Substitution by substitution: a nanobody against a phosphohydrolase

The target is a phosphohydrolase from unclassified Bacteroidota.

Target sequence: MSSQHTAVASIVYRAGWGDPVVAAAYLHDAIEDMNRHGRRLRRKQLRDAVGTEVARLVAQVSEEKLDEDGQMRPWRARKEGYLESIRTARPEAAAISLADKIHNLWSINQSLDAGEAIFDALSGDAEAQHWFHQSVLDASLTHDDERLPPMRERLRQEIERLDTQVT

Starting nanobody, numbered sequentially along the chain: QVQLQESGGGLVQPGGSLRLSCAASGRTDNAIAASWFRQAPGKEREFVATAIIEIGSSFYADSVQGRFTVSRDNAKNTVYLQMNSLKPEDTAVYYCAILIIDSDGELIVYWGQGTQVTVSS

Structure prediction before any mutation:
């Protein structure tokens, strides 16, 4: 059980998205920690359990983190691939991605508010977080669904919150 | 480690109703989703409905939206498919499936044996 998965699903639900999108948001990490071959197998298993629509959405919001040898791919390559998937997918995938980033950045900002030193070891992490979260917001702009602007505004607010804490 | 048994199928006239049950035995504590699929003669198995157990979300194939309802018994270990306004096109063998993530993070899908639903025009 993960409170993070429930939180992402809740954000999507409150933004007015239907049950398949909420389910995909809950499952959004199910195929991220594997290479392309493992991802194909896991996507097929997911399809055979919850249907094609949810499995496709999960795949579209999944980052391909590992190479064929099981080693972590370069950070920038992982993020650029993720962004391209969001730009070219359906509005539902953008909604899940926005919800995930809203929760992720909110969590970072809560830690910073509490005085936790989450960036002490990596001087560029805050800039990388800003870049990535802003890039997801920007990637979502390829989609024209009336439920997205409030989600973008919420993410923008968390980005602004990050900026005030790291300067 | 999980066995599923469907029941409640049968012959019904168009416009009628049936309630399918899927009784689970074994360890289901890690169940994430319970689903119904169906397979008509000469066709591929198709998705019907899913309930996401922890968050209570349910969703349906377009062909059954508004007519079928998936639910779960509070006593647990049993999933239901309420089928209303049945049509001849709903004739199929109905299977339940449960999605589990095991302690190693692997997805496991358990299937039932199926129950026949026949809607006679």
């Amino acid at each position: 059980m993960s409170s993070q998965h429930t939180a992402v699903a809740s954000i999507v639900y409150r933004a007015g998205w239907g049950d398949p999108v909420v389910a995909a948001a809950y499952l959004h990490d199910a195929i991220e920690d594997m290479n392309r071959h493992g991802r194909r197998l896991r996507r097929k298993q997911l399809r055979d359990a919850v249907g094609t629509e949810v499995a496709r959405l999960v795949a579209q919001v999944s980052e391909e983190k590992l190479d064929e040898d099981g080693q972590m791919r370069p950070w920038r390559a992982r993020k650029e691939g993720y962004l391209e998937s969001i730009r070219t997918a359906r509005p539902e995938a953008a909604a899940i991605s926005l919800a995930d980033k809203i929760h992720n950045l909110w969590s970072i900002n809560q830690s910073l508010d509490a005085g936790e030193a989450i960036f002490d070891a990596l001087s560029g992490d805050a800039e990388a977080q800003h870049w990535f979260h802003q890039s997801v917001l920007d990637a979502s702009l390829t989609h024209d669904d009336e439920r997205l602007p409030p989600m973008r505004e919420r993410l923008r607010q968390e980005i602004e919150r990050l900026d005030t804490q790291v300067t | 480690q999980v066995q599923l048994q469907e029941s409640g199928g049968g012959l019904v006239q168009p416009g009628g109703s049936l309630r399918l049950s899927c009784a689970a035995s074994g360890r289901t504590d890690n169940a994430i989703a319970a689903s119904w699929f169906r397979q008509a003669p000469g066709k591929e198995r198709e998705f019907v409905a899913t309930a996401i157990i922890e968050i209570g979300s349910s969703f349906y194939a377009d062909s059954v939206q508004g007519r079928f309802t998936v639910s779960r018994d509070n006593a647990k270990n049993t999933v239901y498919l309420q089928m209303n306004s049945l049509k001849p096109e709903d004739t199929a063998v109905y299977y339940c499936a449960i999605l589990i993530i095991d302690s190693d993070g692997e997805l496991i899908v358990y299937w039932g044996q199926g129950t026949q639903v026949t809607v006679s025009s």

All structures and binding effects here come from computation, not measurement.

Problem: Evaluate Ile55Val + Leu99Ile + Leu107Arg in the nanobody: better binder, worse binder, or equivalent?

Solution: Predicted to be a far worse binder. Originally, these binder positions rest against the target's Tyr26, Ala49, and Arg42 and Gln45, respectively. The variant cannot be placed reliably on the target. A new arginine beside target Arg42 could be repelled, but the substitutions are not tested separately. The starting nanobody remains the best design so far.

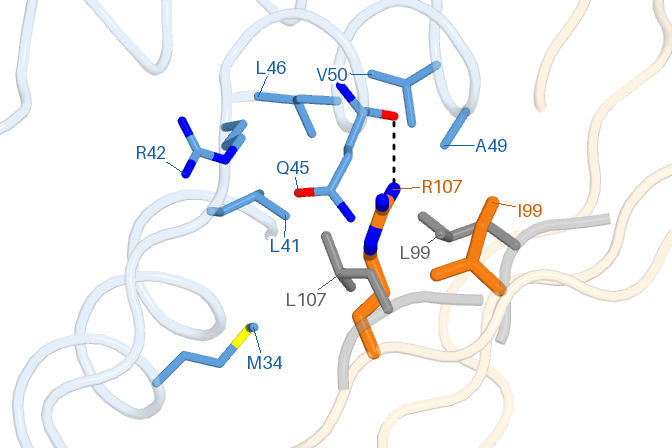
Leu107Arg and Leu99Ile near target Arg42, Gln45 and Ala49, with old side chains gray, new ones orange and target residues blue. Dashes in these pictures mark polar contacts in a single prediction; the text goes by what most predictions agree on, which may be fewer bonds.

Problem: Were the binder to carry Ser57Asn + Phe59Leu + Leu107Ile, how would it fare?

Solution: Likely worse than the best design so far. In CDR2, Asn57 keeps a hydrogen bond to the backbone of target Asp19 but loses serine's bond to its side chain. Leu59 still meets target Asp19 and Pro20, but not Ala23, Val50 or Val54, while Ile107 keeps leucine's partners. Poorer coverage of that nonpolar patch is a plausible cost.

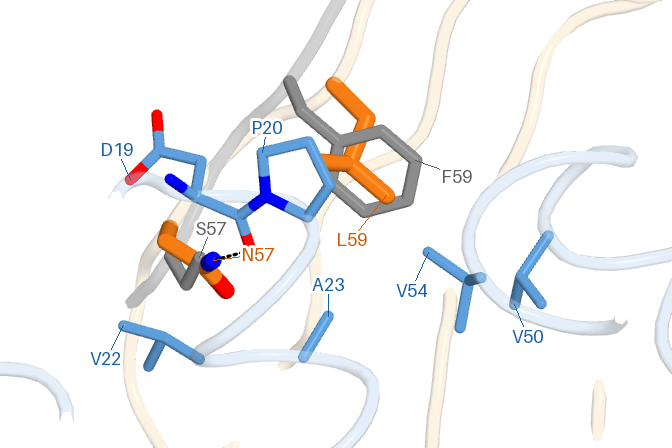
Phe59Leu and Ser57Asn with target Asp19, Pro20, Ala23, Val50 and Val54.

Problem: Would Phe59Gly be a gain or a loss for binding?

Solution: A large predicted loss. Glycine removes the ring that spans the target from Asp19, Pro20 and Ala23 across to Val50 and Val54, and no dependable complex emerges. As the only substitution, it suggests that this ring is a hydrophobic anchor.

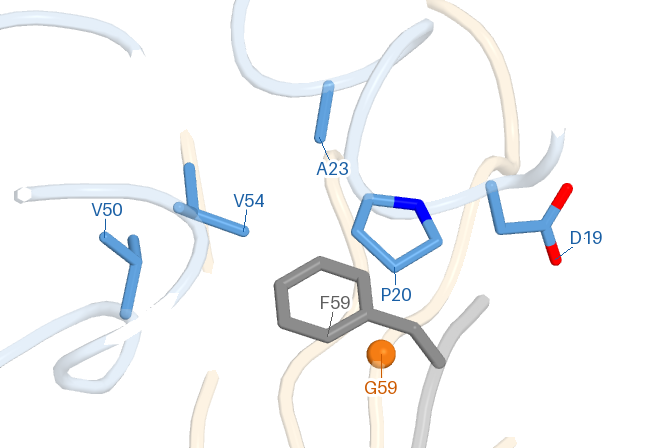
Phe59Gly with target Pro20, Ala23, Val50 and Val54.

Problem: What verdict would you give Leu99Asp?

Solution: Unfavourable; predicted binding drops sharply. Leu99, in CDR3, lies against target Ala49, and with aspartate the binder's placement becomes uncertain. Burying a charge against alanine's methyl group probably sheds water with little in return.

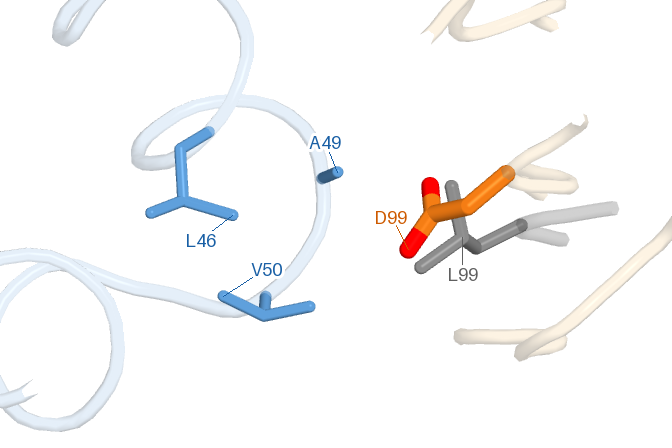
Leu99Asp with target Leu46, Ala49 and Val50.

Problem: Does Val109Ala make a better, worse or equivalent binder?

Solution: A worse one, by prediction. Val109, in CDR3, only grazes target Gln45 and Ala49, and alanine retains just the light touch on Ala49. A branched side chain may fill useful space here, though such faint contacts explain little.

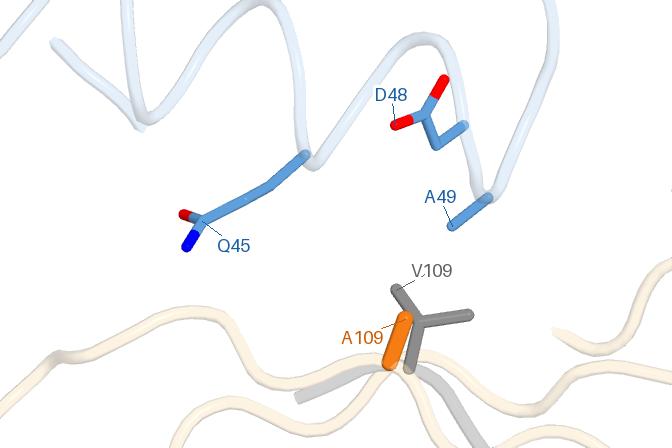
Val109Ala with target Gln45, Asp48 and Ala49.

Problem: How would a binder carrying Ser35Leu + Glu54Leu + Phe59Gly fare?

Solution: Likely far worse than the best design so far. There is no trustworthy structure to inspect, but leucine side chains cannot replace the hydrogen bonds from binder Ser35 to the target's Ala49 backbone or from binder Glu54 to target Tyr26. Since Phe59Gly is very damaging alone, the leucines' share is unknown.

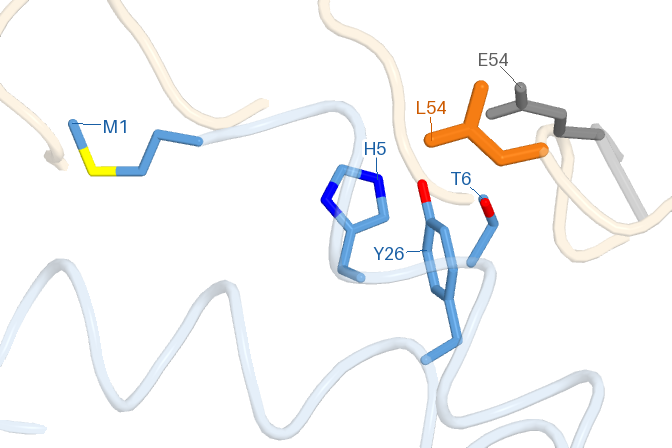
Glu54Leu with target Met1, Thr6 and Tyr26.

Problem: Would Ser35Gln + Ser58Met + Phe59Leu be a gain or a loss?

Solution: A large loss is expected. Binder Gln35 touches target Ala49 without serine's hydrogen bond, Leu59 loses target Val50, and Met58, like serine, only brushes target Asp19. The binder's unchanged Ser57 also loses its bond to the Asp19 backbone. Missing hydrogen bonds and thinner packing probably add up.

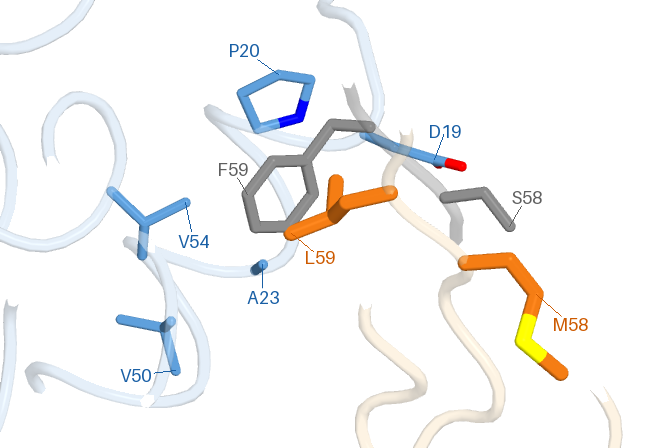
Phe59Leu and Ser58Met with target Asp19, Pro20, Ala23 and Val50.

Problem: What is your verdict on Ser58Phe + Phe59Trp + Leu107His?

Solution: Unfavourable; modelled binding goes down. Trp59 covers the nonpolar patch but leaves target Asp19, which Phe58 hardly reaches, and His107 adds target Leu41. Elsewhere, binder Ile52 gains target Leu27, and binder Glu106 gains a salt bridge to target Arg39. However, hydrogen bonds from binder Ser57 to target Asp19 and from the binder's Gly105 backbone to target Arg42 disappear, perhaps outweighing the additions.

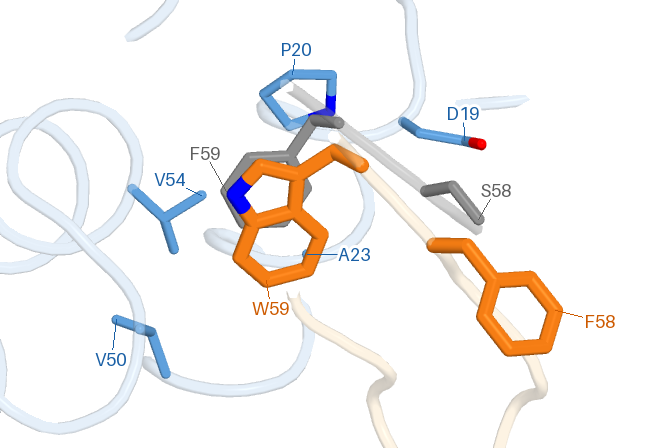
Phe59Trp and Ser58Phe with target Asp19, Pro20, Val50 and Val54.

Problem: Evaluate Thr50Met + Ile52Val + Leu99Trp: better, worse, or equivalent?

Solution: Far worse in the prediction. The original binder residues sit against the target's Val50, Ala23 and Tyr26, and Ala49, respectively. Methionine and tryptophan may crowd these spots while valine underfills its own, but without a credible bound arrangement this is conjecture.

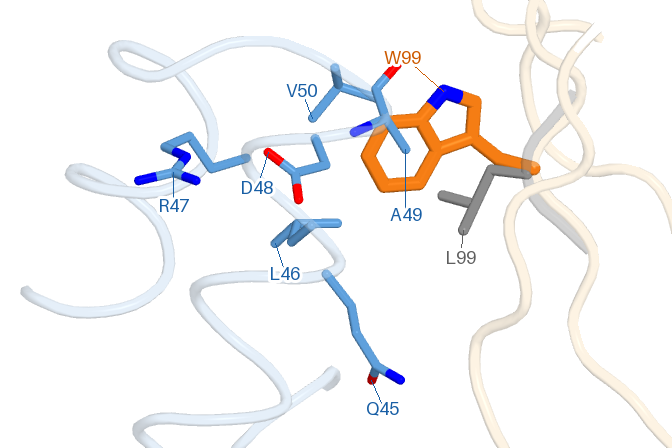
Leu99Trp, overlaid on the earlier design's pose, with target Leu46, Ala49 and Val50.

Problem: With Ser35Asn + Ser58Pro + Leu107Ile, how would the binder compare?

Solution: Likely far worse than the best design so far, which is still the starting nanobody. No clear binding mode appears. Asparagine may be too long to reproduce serine's bond to the target's Ala49 backbone, and proline may distort CDR2 near target Asp19. Ile107 kept its contacts in an earlier variant, making it a less obvious suspect.

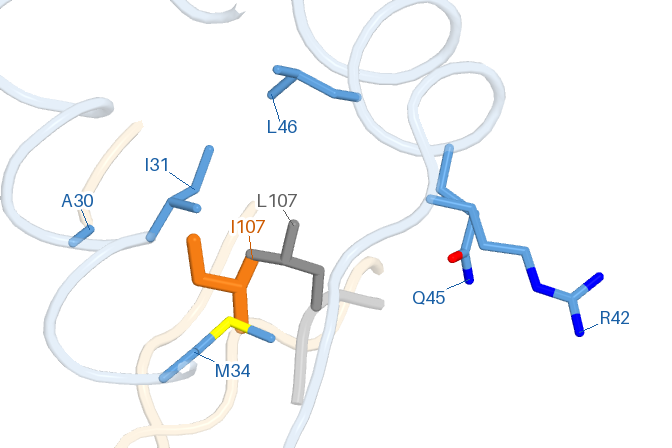
Leu107Ile with target Ile31, Arg42 and Gln45.

Problem: Would Ile32Leu be a gain or a loss?

Solution: A predicted gain. In CDR1, isoleucine only skims target Tyr26 and Leu27, whereas leucine settles against Leu27 and Ala30. Binder Ile52, Ile55 and Val109 also gain packing against target Leu27, Thr6 and Gln45, respectively. Moving the side chain's branch outward seems to suit this nonpolar helix face. The variant becomes the best design so far.

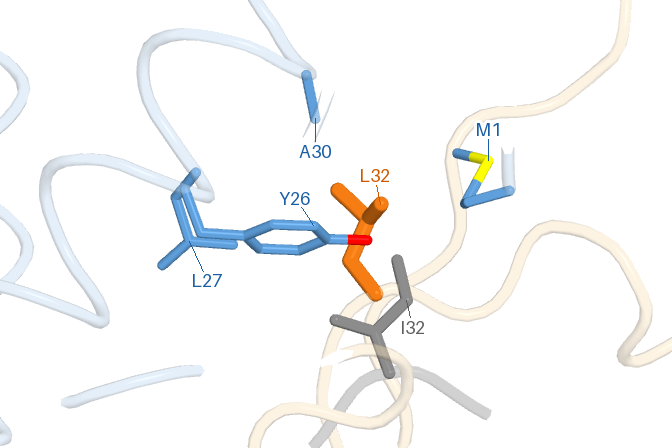
Ile32Leu with target Tyr26, Leu27 and Ala30.

Problem: What verdict would you give Glu106Lys?

Solution: Unfavourable; computed binding falls steeply. In the best design so far, CDR3's Glu106 forms salt bridges with target Arg39 and Arg42. Lysine finds no lasting partner, probably because those arginines repel it. Binder Leu32 also loses target Ala30, and binder Ile52 loses target Leu27. Glutamate stays.

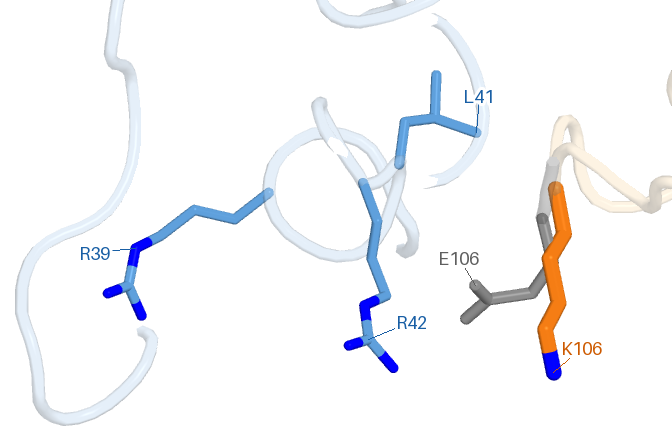
Glu106Lys with target Arg39, Leu41 and Arg42.

Problem: Is a binder with Ser57Val + Asp104Glu + Val109Thr better, worse, or equivalent?

Solution: Predicted to be better. Val57 trades a hydrogen bond to the target's Asp19 backbone for packing against that residue. Glu104 keeps the bond from its own backbone to target Arg39, and Thr109, branched like valine, holds target Ala49 but releases Gln45. These contacts do not clearly explain the gain. All three substitutions join Leu32 in the best design so far.

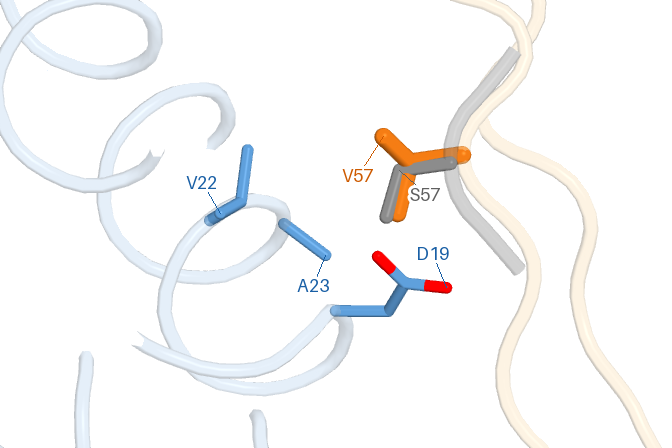
Ser57Val with target Asp19, Val22 and Ala23.

Problem: Were the binder to carry Leu32Phe, how would it fare?

Solution: Likely worse than the best design so far. Phenylalanine meets target Leu27 just as leucine does. Binder Leu107 picks up target Leu46, but binder Phe59 loses target Val50, so the bulkier ring may shift how the nanobody sits. Leucine stays.

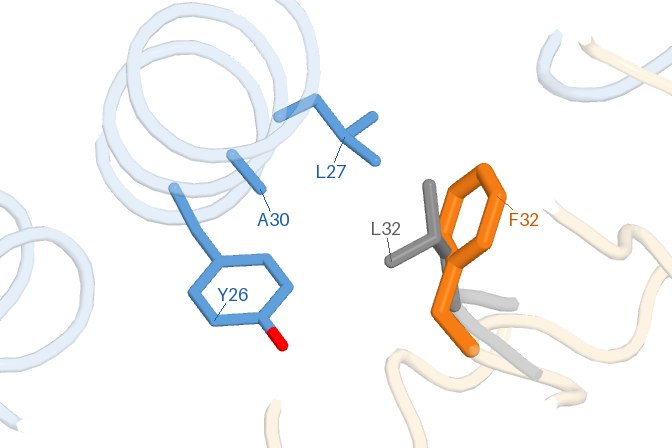
Leu32Phe with target Tyr26, Leu27 and Ala30.

Problem: Would Glu104Asp be a gain or a loss?

Solution: Neither; predicted binding is about the same. Both residues bond to target Arg39 through their backbone, so side-chain length probably matters little. This reversal suggests that the earlier gain comes from Ser57Val, Val109Thr or both. Glu104 is retained.

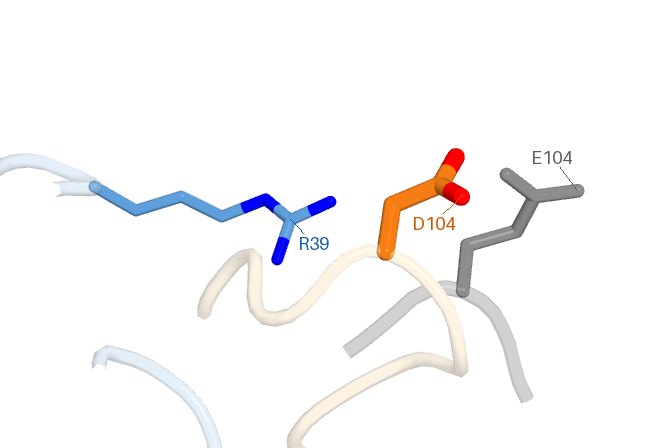
Glu104Asp with target Arg39.

The best design overall carries Ile32Leu + Ser57Val + Asp104Glu + Val109Thr. It is predicted to bind far better than the start, with a confidently modelled interface.

Final sequence: QVQLQESGGGLVQPGGSLRLSCAASGRTDNALAASWFRQAPGKEREFVATAIIEIGVSFYADSVQGRFTVSRDNAKNTVYLQMNSLKPEDTAVYYCAILIIDSEGELITYWGQGTQVTVSS

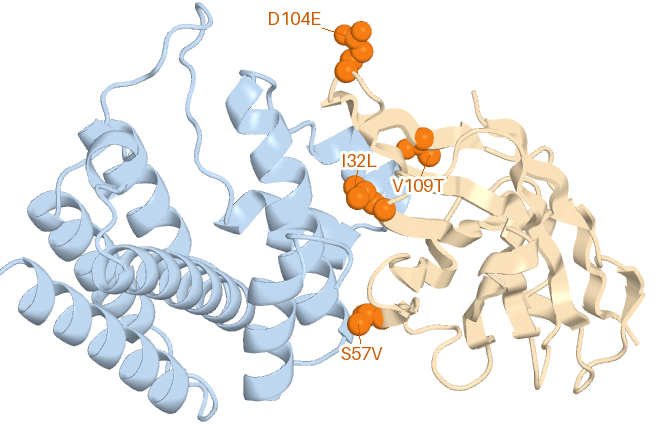
The final complex, with the target pale blue, the binder pale orange and side chains that differ from the start as orange spheres.

The predictions favor well-fitted nonpolar side chains against this target's helices: binder Phe59 over target Pro20, Ala23, Val50 and Val54, binder Leu32 and Ile52 against target Leu27, and binder Leu99 against target Ala49. They also favor an acidic residue at binder position 106, facing target Arg39 and Arg42, and the binder combination of Val57 and Thr109, while position 104 accepts either acid. Binder Ser35 and Glu54 supply hydrogen bonds to the target's Ala49 backbone and Tyr26, and look worth keeping, although neither is changed alone.

The choices to avoid in the binder, on these predictions, are removing the ring at 59, aspartate at 99, a positive charge at 106, phenylalanine at 32 and alanine at 109.